# Fitting a minibinder to a DUF503 protein

Exposed strands pose a mixed chemical problem: greasy side chains invite covering, while neighbouring hydroxyls and backbone groups need hydrogen-bond partners. This site, on a DUF503 domain-containing protein from Chloroflexota, adds charged residues and flanking loops. All structures and outcomes here are computed predictions, not measurements.

Target (possibly one domain): MIVSVCKLFLILPSRSLKDKRRIVRSLTEKAASRFRISVSEVDSNDVPAAAVIGMSSVSSESRHANSIIDRAIEFIQAERPDIEMMDVERETLTGF

Starting binder: MKKKTKKELKEELKQVRKDIKNFAAAMVIVGQHIKAQGGKNETLKKIFAMYANLYPNALREEKELEREIAEA

The two are predicted to dock like this:
Amino acid sequence: MIVSVCKLFLILPSRSLKDKRRIVRSLTEKAASRFRISVSEVDSNDVPAAAVIGMSSVSSESRHANSIIDRAIEFIQAERPDIEMMDVERETLTGF
Amino acid sequence: MKKKTKKELKEELKQVRKDIKNFAAAMVIVGQHIKAQGGKNETLKKIFAMYANLYPNALREEKELEREIAEA
């Protein structure tokens, strides 16, 4: 079993922390439900226009786990084309 | 109210059982990496917490599907 982990660094069209929280919650809940994966805000901050989302998938095959993350990224971009994705950090974890 | 067929319920149950196995494995692996990093990786802690939420939800979904299949 392997775990794929991803951090997405996003610029949002939000002007308030309340607006940011609504957008982030909507994205994370939809992606988690659609792909049956771990999705949540990480590295919380007080900047309305900036958010970091952590995502994780698990599979017996690395290619499959990474494919799920790729599709989740595409889903987020399609769901909110007004969001800019500044950076994507990826890592693969195995048991020891 | 759309009523699911027995076949559809069985396919859902198969997926939920796969999720249970996968989420349990993910918690073990992520937990090992958190421990190896001295408990200082806040991103992995959030990821673990979400799996810890997903796992019992999947167990409840399994029980509900088993009950629905028995009644179909």

Each round alters the parent, the best design so far, which stays unless replaced. Changed residues belong to the binder and their contact partners to the target. Binder positions 12–37 lie in helix 1, and 43–69 in helix 2.

## Round 1

Problem: Asn22 and Ala25 touch Met1, Asn22 also touches Val58, and Gln32 hydrogen-bonds to Phe96's backbone. Tyr51 hydrogen-bonds to Ser56 and Ser57. What follows from N22V, A25V, Q32K and Y51L?

Solution: The set is predicted to diminish binding greatly, leaving no reliable placement. Leucine cannot supply tyrosine's hydrogen bonds, one possible cause.

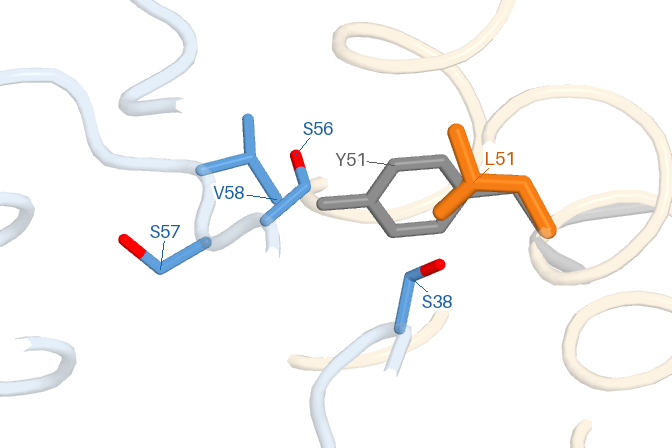
Y51L overlaid on the parent's pose near Ser56 and Ser57, with the old side chain gray, the new orange and target residues blue. These views use one predicted model apiece and draw its polar contacts as dashes; the text counts only contacts that most of the models share.

## Round 2

Problem: Glu12 has no lasting partner, and Met50 rests against Ser38. How do E12D and M50H fare?

Solution: They are predicted to boost binding and enter the parent. His50 hydrogen-bonds to Ser38 and Val39's backbone, while Asp12 stays unengaged. Matching polar strand groups with a polar side chain probably explains the gain.

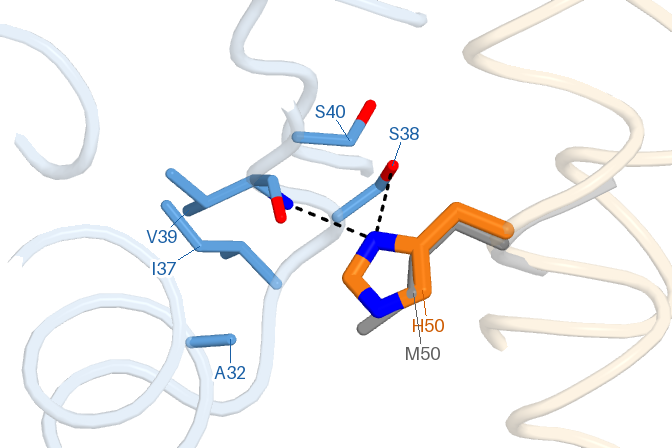
M50H beside target Ser38 and Val39.

## Round 3

Problem: Ile29 covers Met1, Val3 and Leu93 through Gly95; Ile47 contacts Val5 and Ser56. What do I29P and I47F do?

Solution: The pair is predicted to diminish binding sharply, and the pose becomes uncertain. Proline may disrupt helix 1, and phenylalanine may crowd the strands.

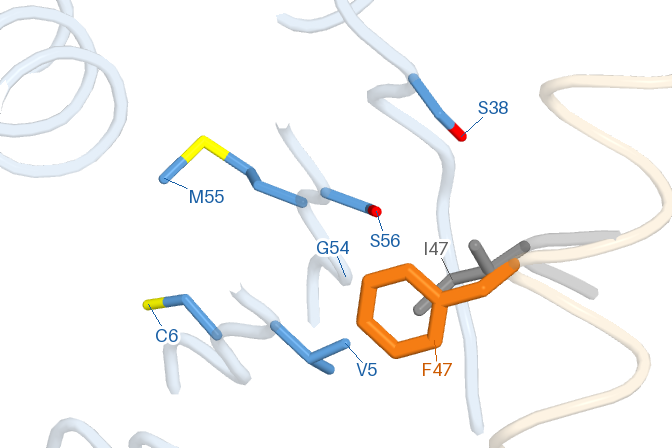
I47F overlaid on the parent's pose near Val5 and Ser56.

## Round 4

Problem: Ala25 touches Met1, and Ala36 touches Phe96. What about A25S and A36D?

Solution: Together they are predicted to diminish binding. Ser25 keeps its contact, but Asp36 leaves Phe96 and binder Gln32 loses its hydrogen bond. A carboxylate probably suits that aromatic neighbour poorly.

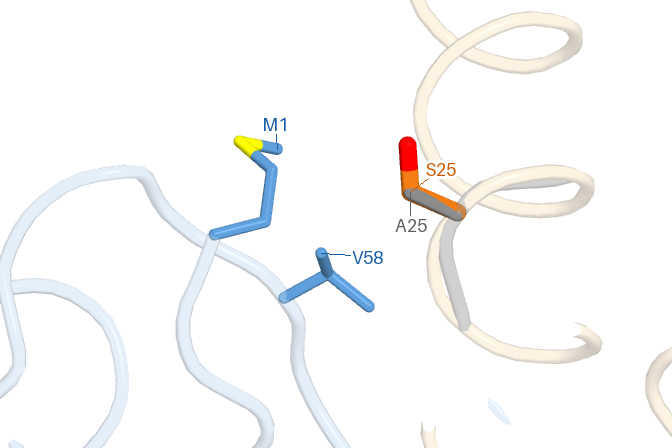
A25S beside target Met1 and Val58.

## Round 5

Problem: Gln32 and His33 touch Phe96 and hydrogen-bond to its loop's backbone. His50 bonds to Ser38 and Val39; Ile69 has no partner. How do Q32E, H33K, H50N and I69L compare?

Solution: They are predicted to diminish binding. Lys33 gains a salt bridge to Glu91, and Asn50 bonds to Ser38 and Ser40. Losing the backbone hydrogen bonds at all three positions may outweigh this.

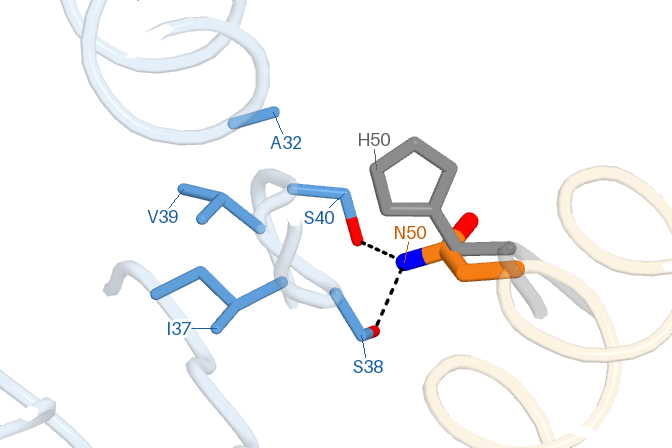
H50N beside target Ser38 and Ser40.

## Round 6

Problem: Asp19 forms a salt bridge with Arg36, Lys21 is unengaged, Asn22 touches Val58, and His50 bonds to Ser38. What results from D19N, K21L, N22S and H50L?

Solution: This combination is predicted to diminish binding greatly, without a dependable pose. Removing both a charge pair and histidine's hydrogen bonding is a plausible cause.

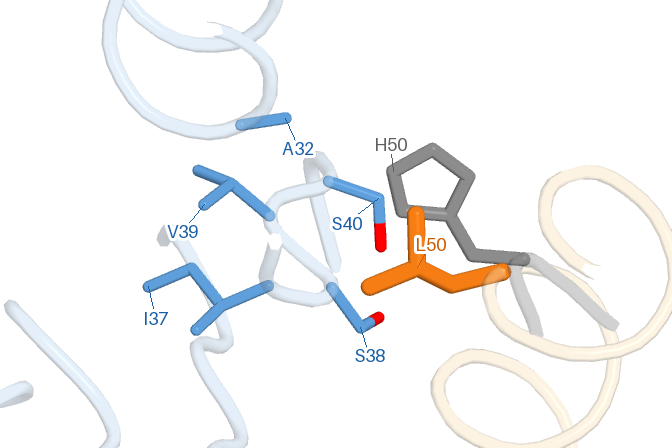
H50L overlaid on the parent's pose near Ser38 and Val39.

## Round 7

Problem: Met27, Gln37 and Arg60 make no lasting target contacts. Do M27I, Q37R and R60V matter?

Solution: They are predicted to diminish binding markedly. Arg37 forms a salt bridge with Glu91, while binder Leu44 leaves Leu93. These contacts do not explain so large a drop.

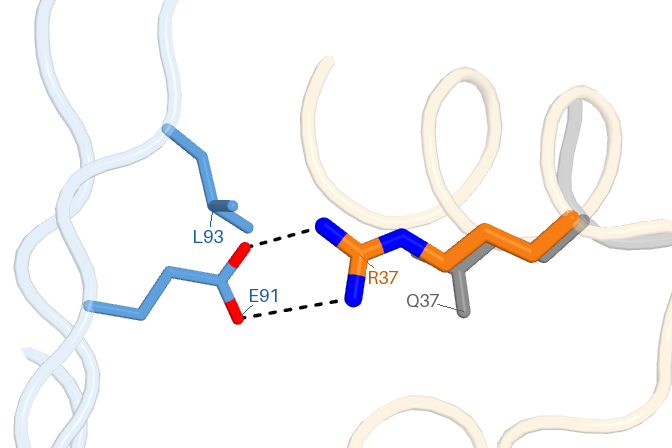
Q37R beside target Glu91 and Leu93.

## Round 8

Problem: Asp19 and Phe23 engage Arg36, and Tyr51 hydrogen-bonds to Ser56. What happens with D19N, F23L and Y51F?

Solution: The trio is predicted to diminish binding severely, and no trustworthy pose emerges. Despite similar shapes, Asn19 lacks the charge and Phe51 the hydroxyl; either loss could matter.

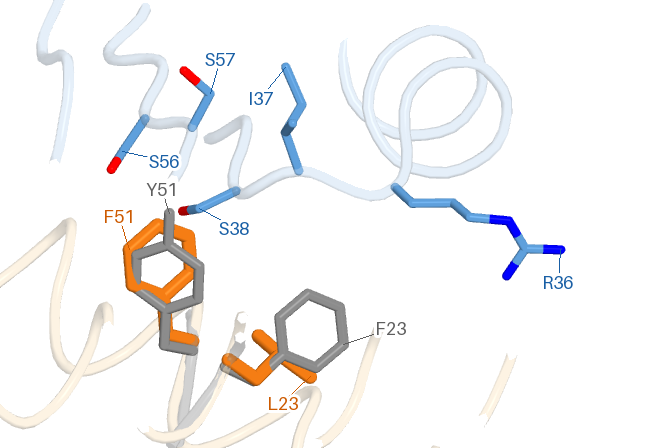
Y51F and F23L overlaid on the parent's pose near Arg36 and Ser56.

## Round 9

Problem: Gln32, His33 and Ala36 surround Phe96, while Ile47 contacts Val5 and Ser56. How do Q32E, H33S, A36K and I47F perform?

Solution: They are predicted to diminish binding greatly. Lys36 still touches Phe96, and Phe47 extends to Gly54 and Met55. However, Glu32 disengages, Ser33 only grazes Leu93, and binder Leu44 loses Val5 and Leu93. Extra bulk apparently cannot repay those losses.

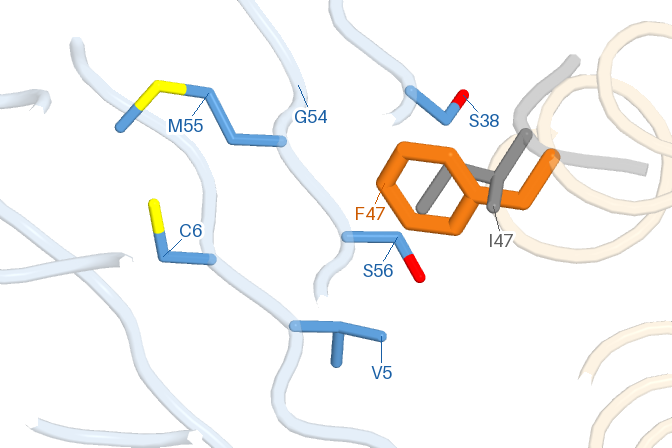
I47F beside target Val5, Gly54, Met55 and Ser56.

## Round 10

Problem: Gln32 hydrogen-bonds to Phe96's backbone, and Thr43 to Lys7. What is the effect of Q32H and T43I?

Solution: The two are predicted to diminish binding sharply. Ile43 touches Lys7 and Val42 but cannot hydrogen-bond, and binder positions 32, 33 and 36 all release Phe96. Both losses probably contribute.

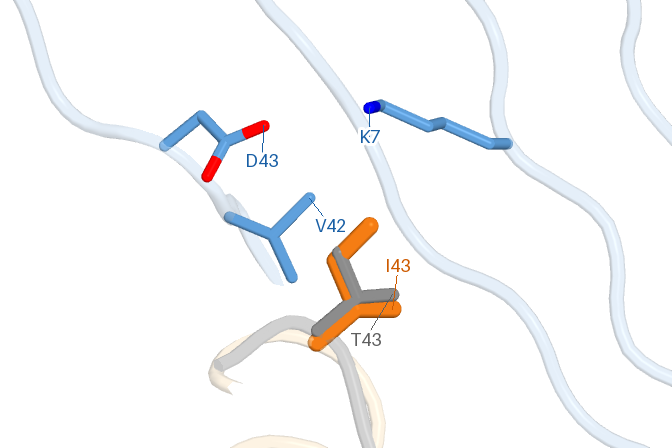
T43I beside target Lys7 and Val42.

## Round 11

Problem: Gln15 and Phe23 lie against Arg36; Leu44 covers Val5 and Leu93. What do Q15E, F23R and L44V bring?

Solution: They are predicted to diminish binding greatly, with placement unresolved. Arg23 may repel target Arg36, and the shorter Val44 may leave a gap.

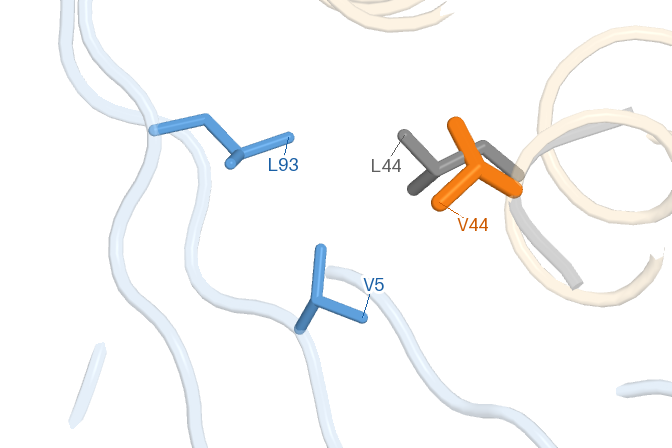
L44V overlaid on the parent's pose near Val5 and Leu93.

## Round 12

Problem: Asp19 and Phe23 meet Arg36, Gln32 bonds to Phe96, and Ile47 contacts Val5. How do D19K, F23V, Q32V and I47V fare?

Solution: The set is predicted to diminish binding severely, giving no credible pose. Lys19 would turn attraction to Arg36 into repulsion, though the smaller valines could also contribute.

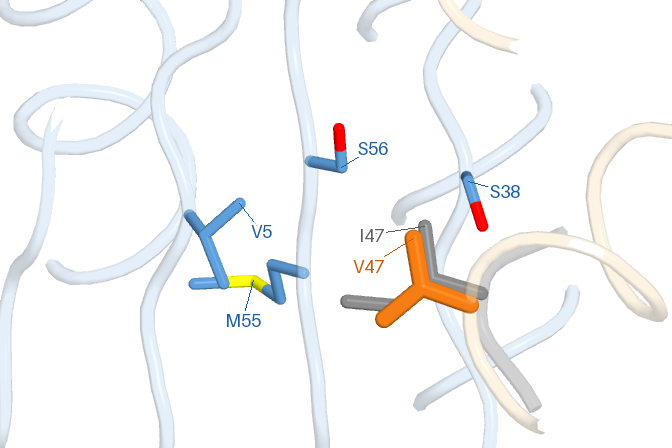
I47V overlaid on the parent's pose near Val5 and Ser56.

## Round 13

Problem: Ala25 touches Met1, Gln32 and His33 hold the Phe96 loop, and Lys46 touches Val42. What follows from A25K, Q32E, H33Y and K46D?

Solution: These are predicted to diminish binding greatly, and docking is uncertain. Glutamate lacks glutamine's hydrogen-bond donor, and tyrosine may crowd the loop, but neither is tested alone.

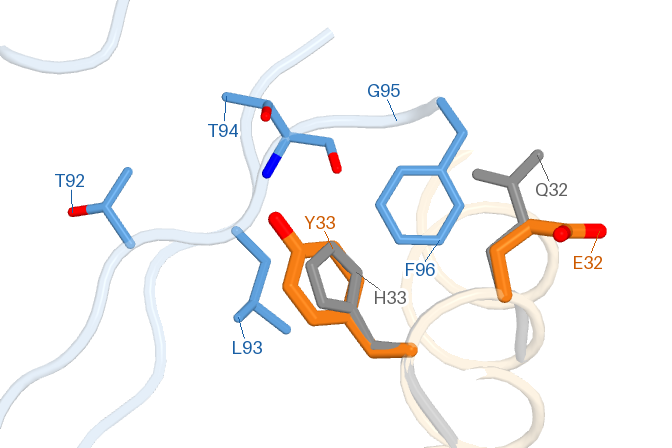
Q32E and H33Y overlaid on the parent's pose near Leu93, Thr94 and Phe96.

## Round 14

Problem: Asn22 touches Val58, His33 bonds to Thr94's backbone, and Leu54 grazes Ile37 and Ser38. What about N22H, H33K and L54F?

Solution: The variant is predicted to diminish binding markedly and has no reliable pose. Flexible lysine may replace histidine's fit poorly, or the new rings may clash.

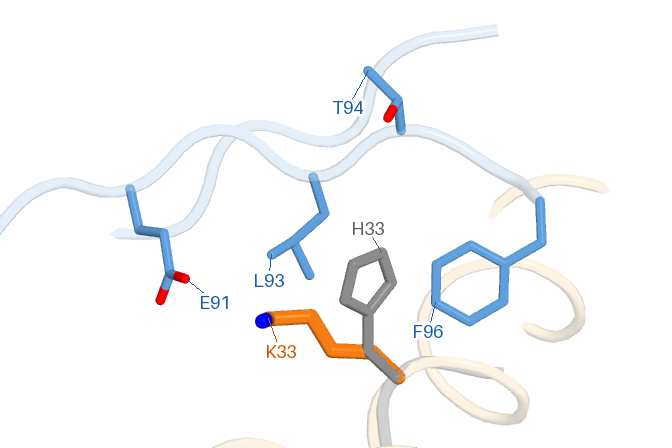
H33K overlaid on the parent's pose near Leu93, Thr94 and Phe96.

## Round 15

Problem: Tyr51 touches Ser38 and bonds to Ser56; Pro56 and Ile69 lack partners. What results from Y51N, P56H and I69V?

Solution: All three carry forward, as the set is predicted to boost binding. Asn51 retains a hydrogen bond to Ser56, while binder His50 reaches Ser40 and Leu54 settles against Ser38. A smaller polar residue may allow closer approach, and removing proline may steady helix 2.

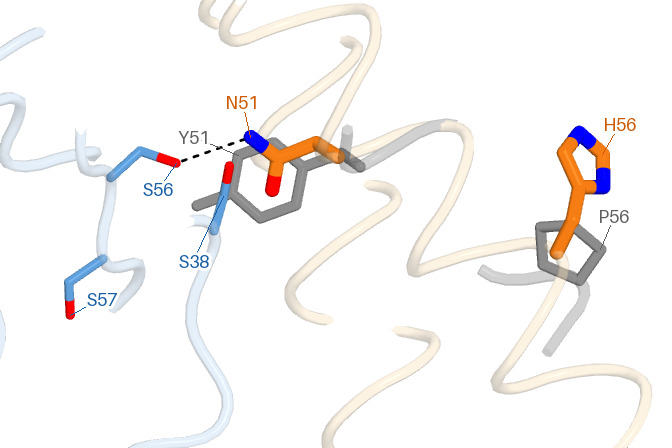
Y51N and P56H with target Ser38, Ser56 and Ser57.

## Round 16

Problem: Leu44 now just brushes Leu93, and Ile47 contacts Val5. How do L44I and I47Q compare?

Solution: The pair is predicted to diminish binding greatly, leaving the pose in doubt. A polar amide against greasy Val5 is a likely mismatch, though isoleucine's different branching could also matter.

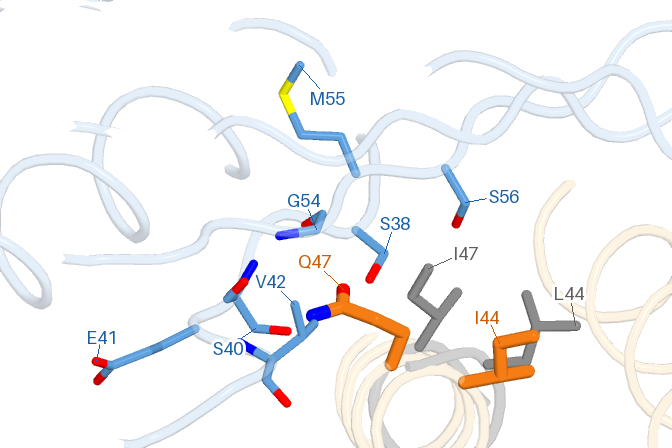
I47Q and L44I overlaid on the parent's pose near Ser38, Gly54 and Ser56.

## Round 17

Problem: Phe23 touches Arg36 and Ile37, Met27 and Gln37 are unengaged, and His50 contacts Ser38 through Ser40. What do F23H, M27I, Q37R and H50N do?

Solution: They are predicted to boost binding and join the parent. His23 disengages, Arg37 pairs with Glu91, Asn50 bonds to Ser38, and binder Ile47 reaches Gly54. The salt bridge may help, but M27I, Q37R and H50N all appear in earlier losing sets, so context evidently matters.

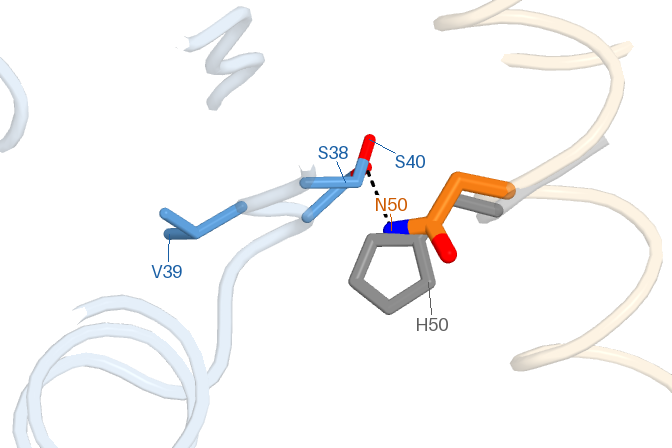
H50N beside target Ser38, Val39 and Ser40.

## Round 18

Problem: Asp19 pairs with Arg36, Leu44 touches Val5, and Asn50 bonds to Ser38. What happens with D19Q, L44V and N50M?

Solution: They are predicted to diminish binding sharply. Gln19 only skims Arg36, Val44 shifts to Leu93, and Met50 spreads across the strands without hydrogen bonding. Broader packing seemingly cannot replace the lost polar pairings.

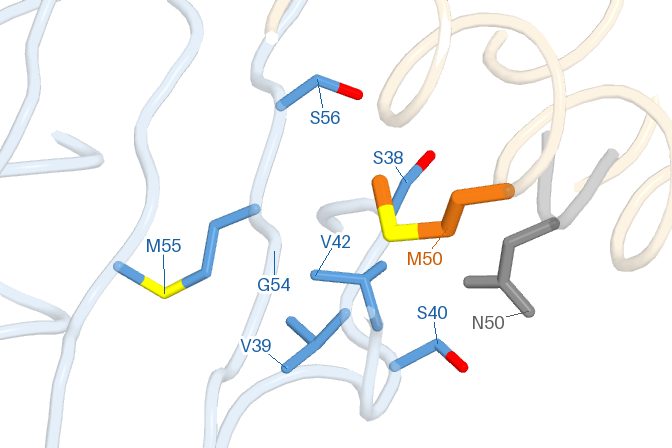
N50M beside target Ser38, Ser40, Val42 and Gly54.

## What the target wants

The best design combines rounds 2, 15 and 17. It has a confidently modelled interface and is predicted to bind far better than the start.

Final binder: MKKKTKKELKEDLKQVRKDIKNHAAAIVIVGQHIKARGGKNETLKKIFANNANLYHNALREEKELEREVAEA

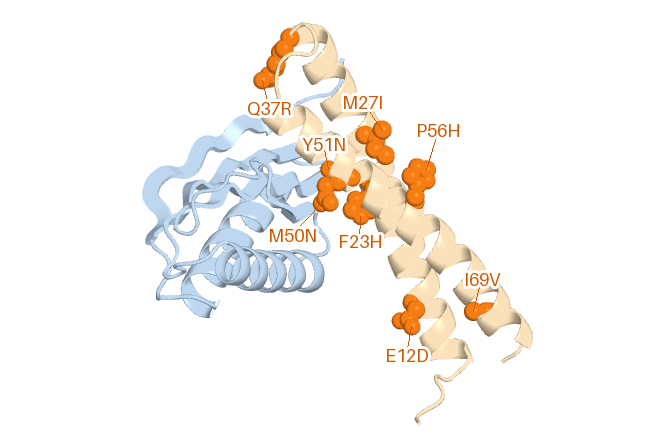
The final complex, with the target pale blue, the binder pale orange and side chains differing from the start as orange spheres.

Because changes come in groups, individual preferences are inferences. The predictions favor aliphatic side chains at binder positions 29, 44 and 47, covering target Val3, Val5 and Leu93. Binder Gln32, His33 and small Ala36 hold the Phe96 loop.

Around that patch, they favor polar binder residues: histidine or asparagine at 50 for Ser38, asparagine at 51 for Ser56, and threonine at 43 for Lys7. An acid at 19 complements target Arg36; arginine at 37 can pair with Glu91, with less certain benefit.

The predictions argue against proline within the helices, neutralizing or reversing binder Asp19, resizing Ile47, disturbing the contacts with Phe96, and trading hydrogen bonds for greasy bulk at binder positions 43, 50 and 51.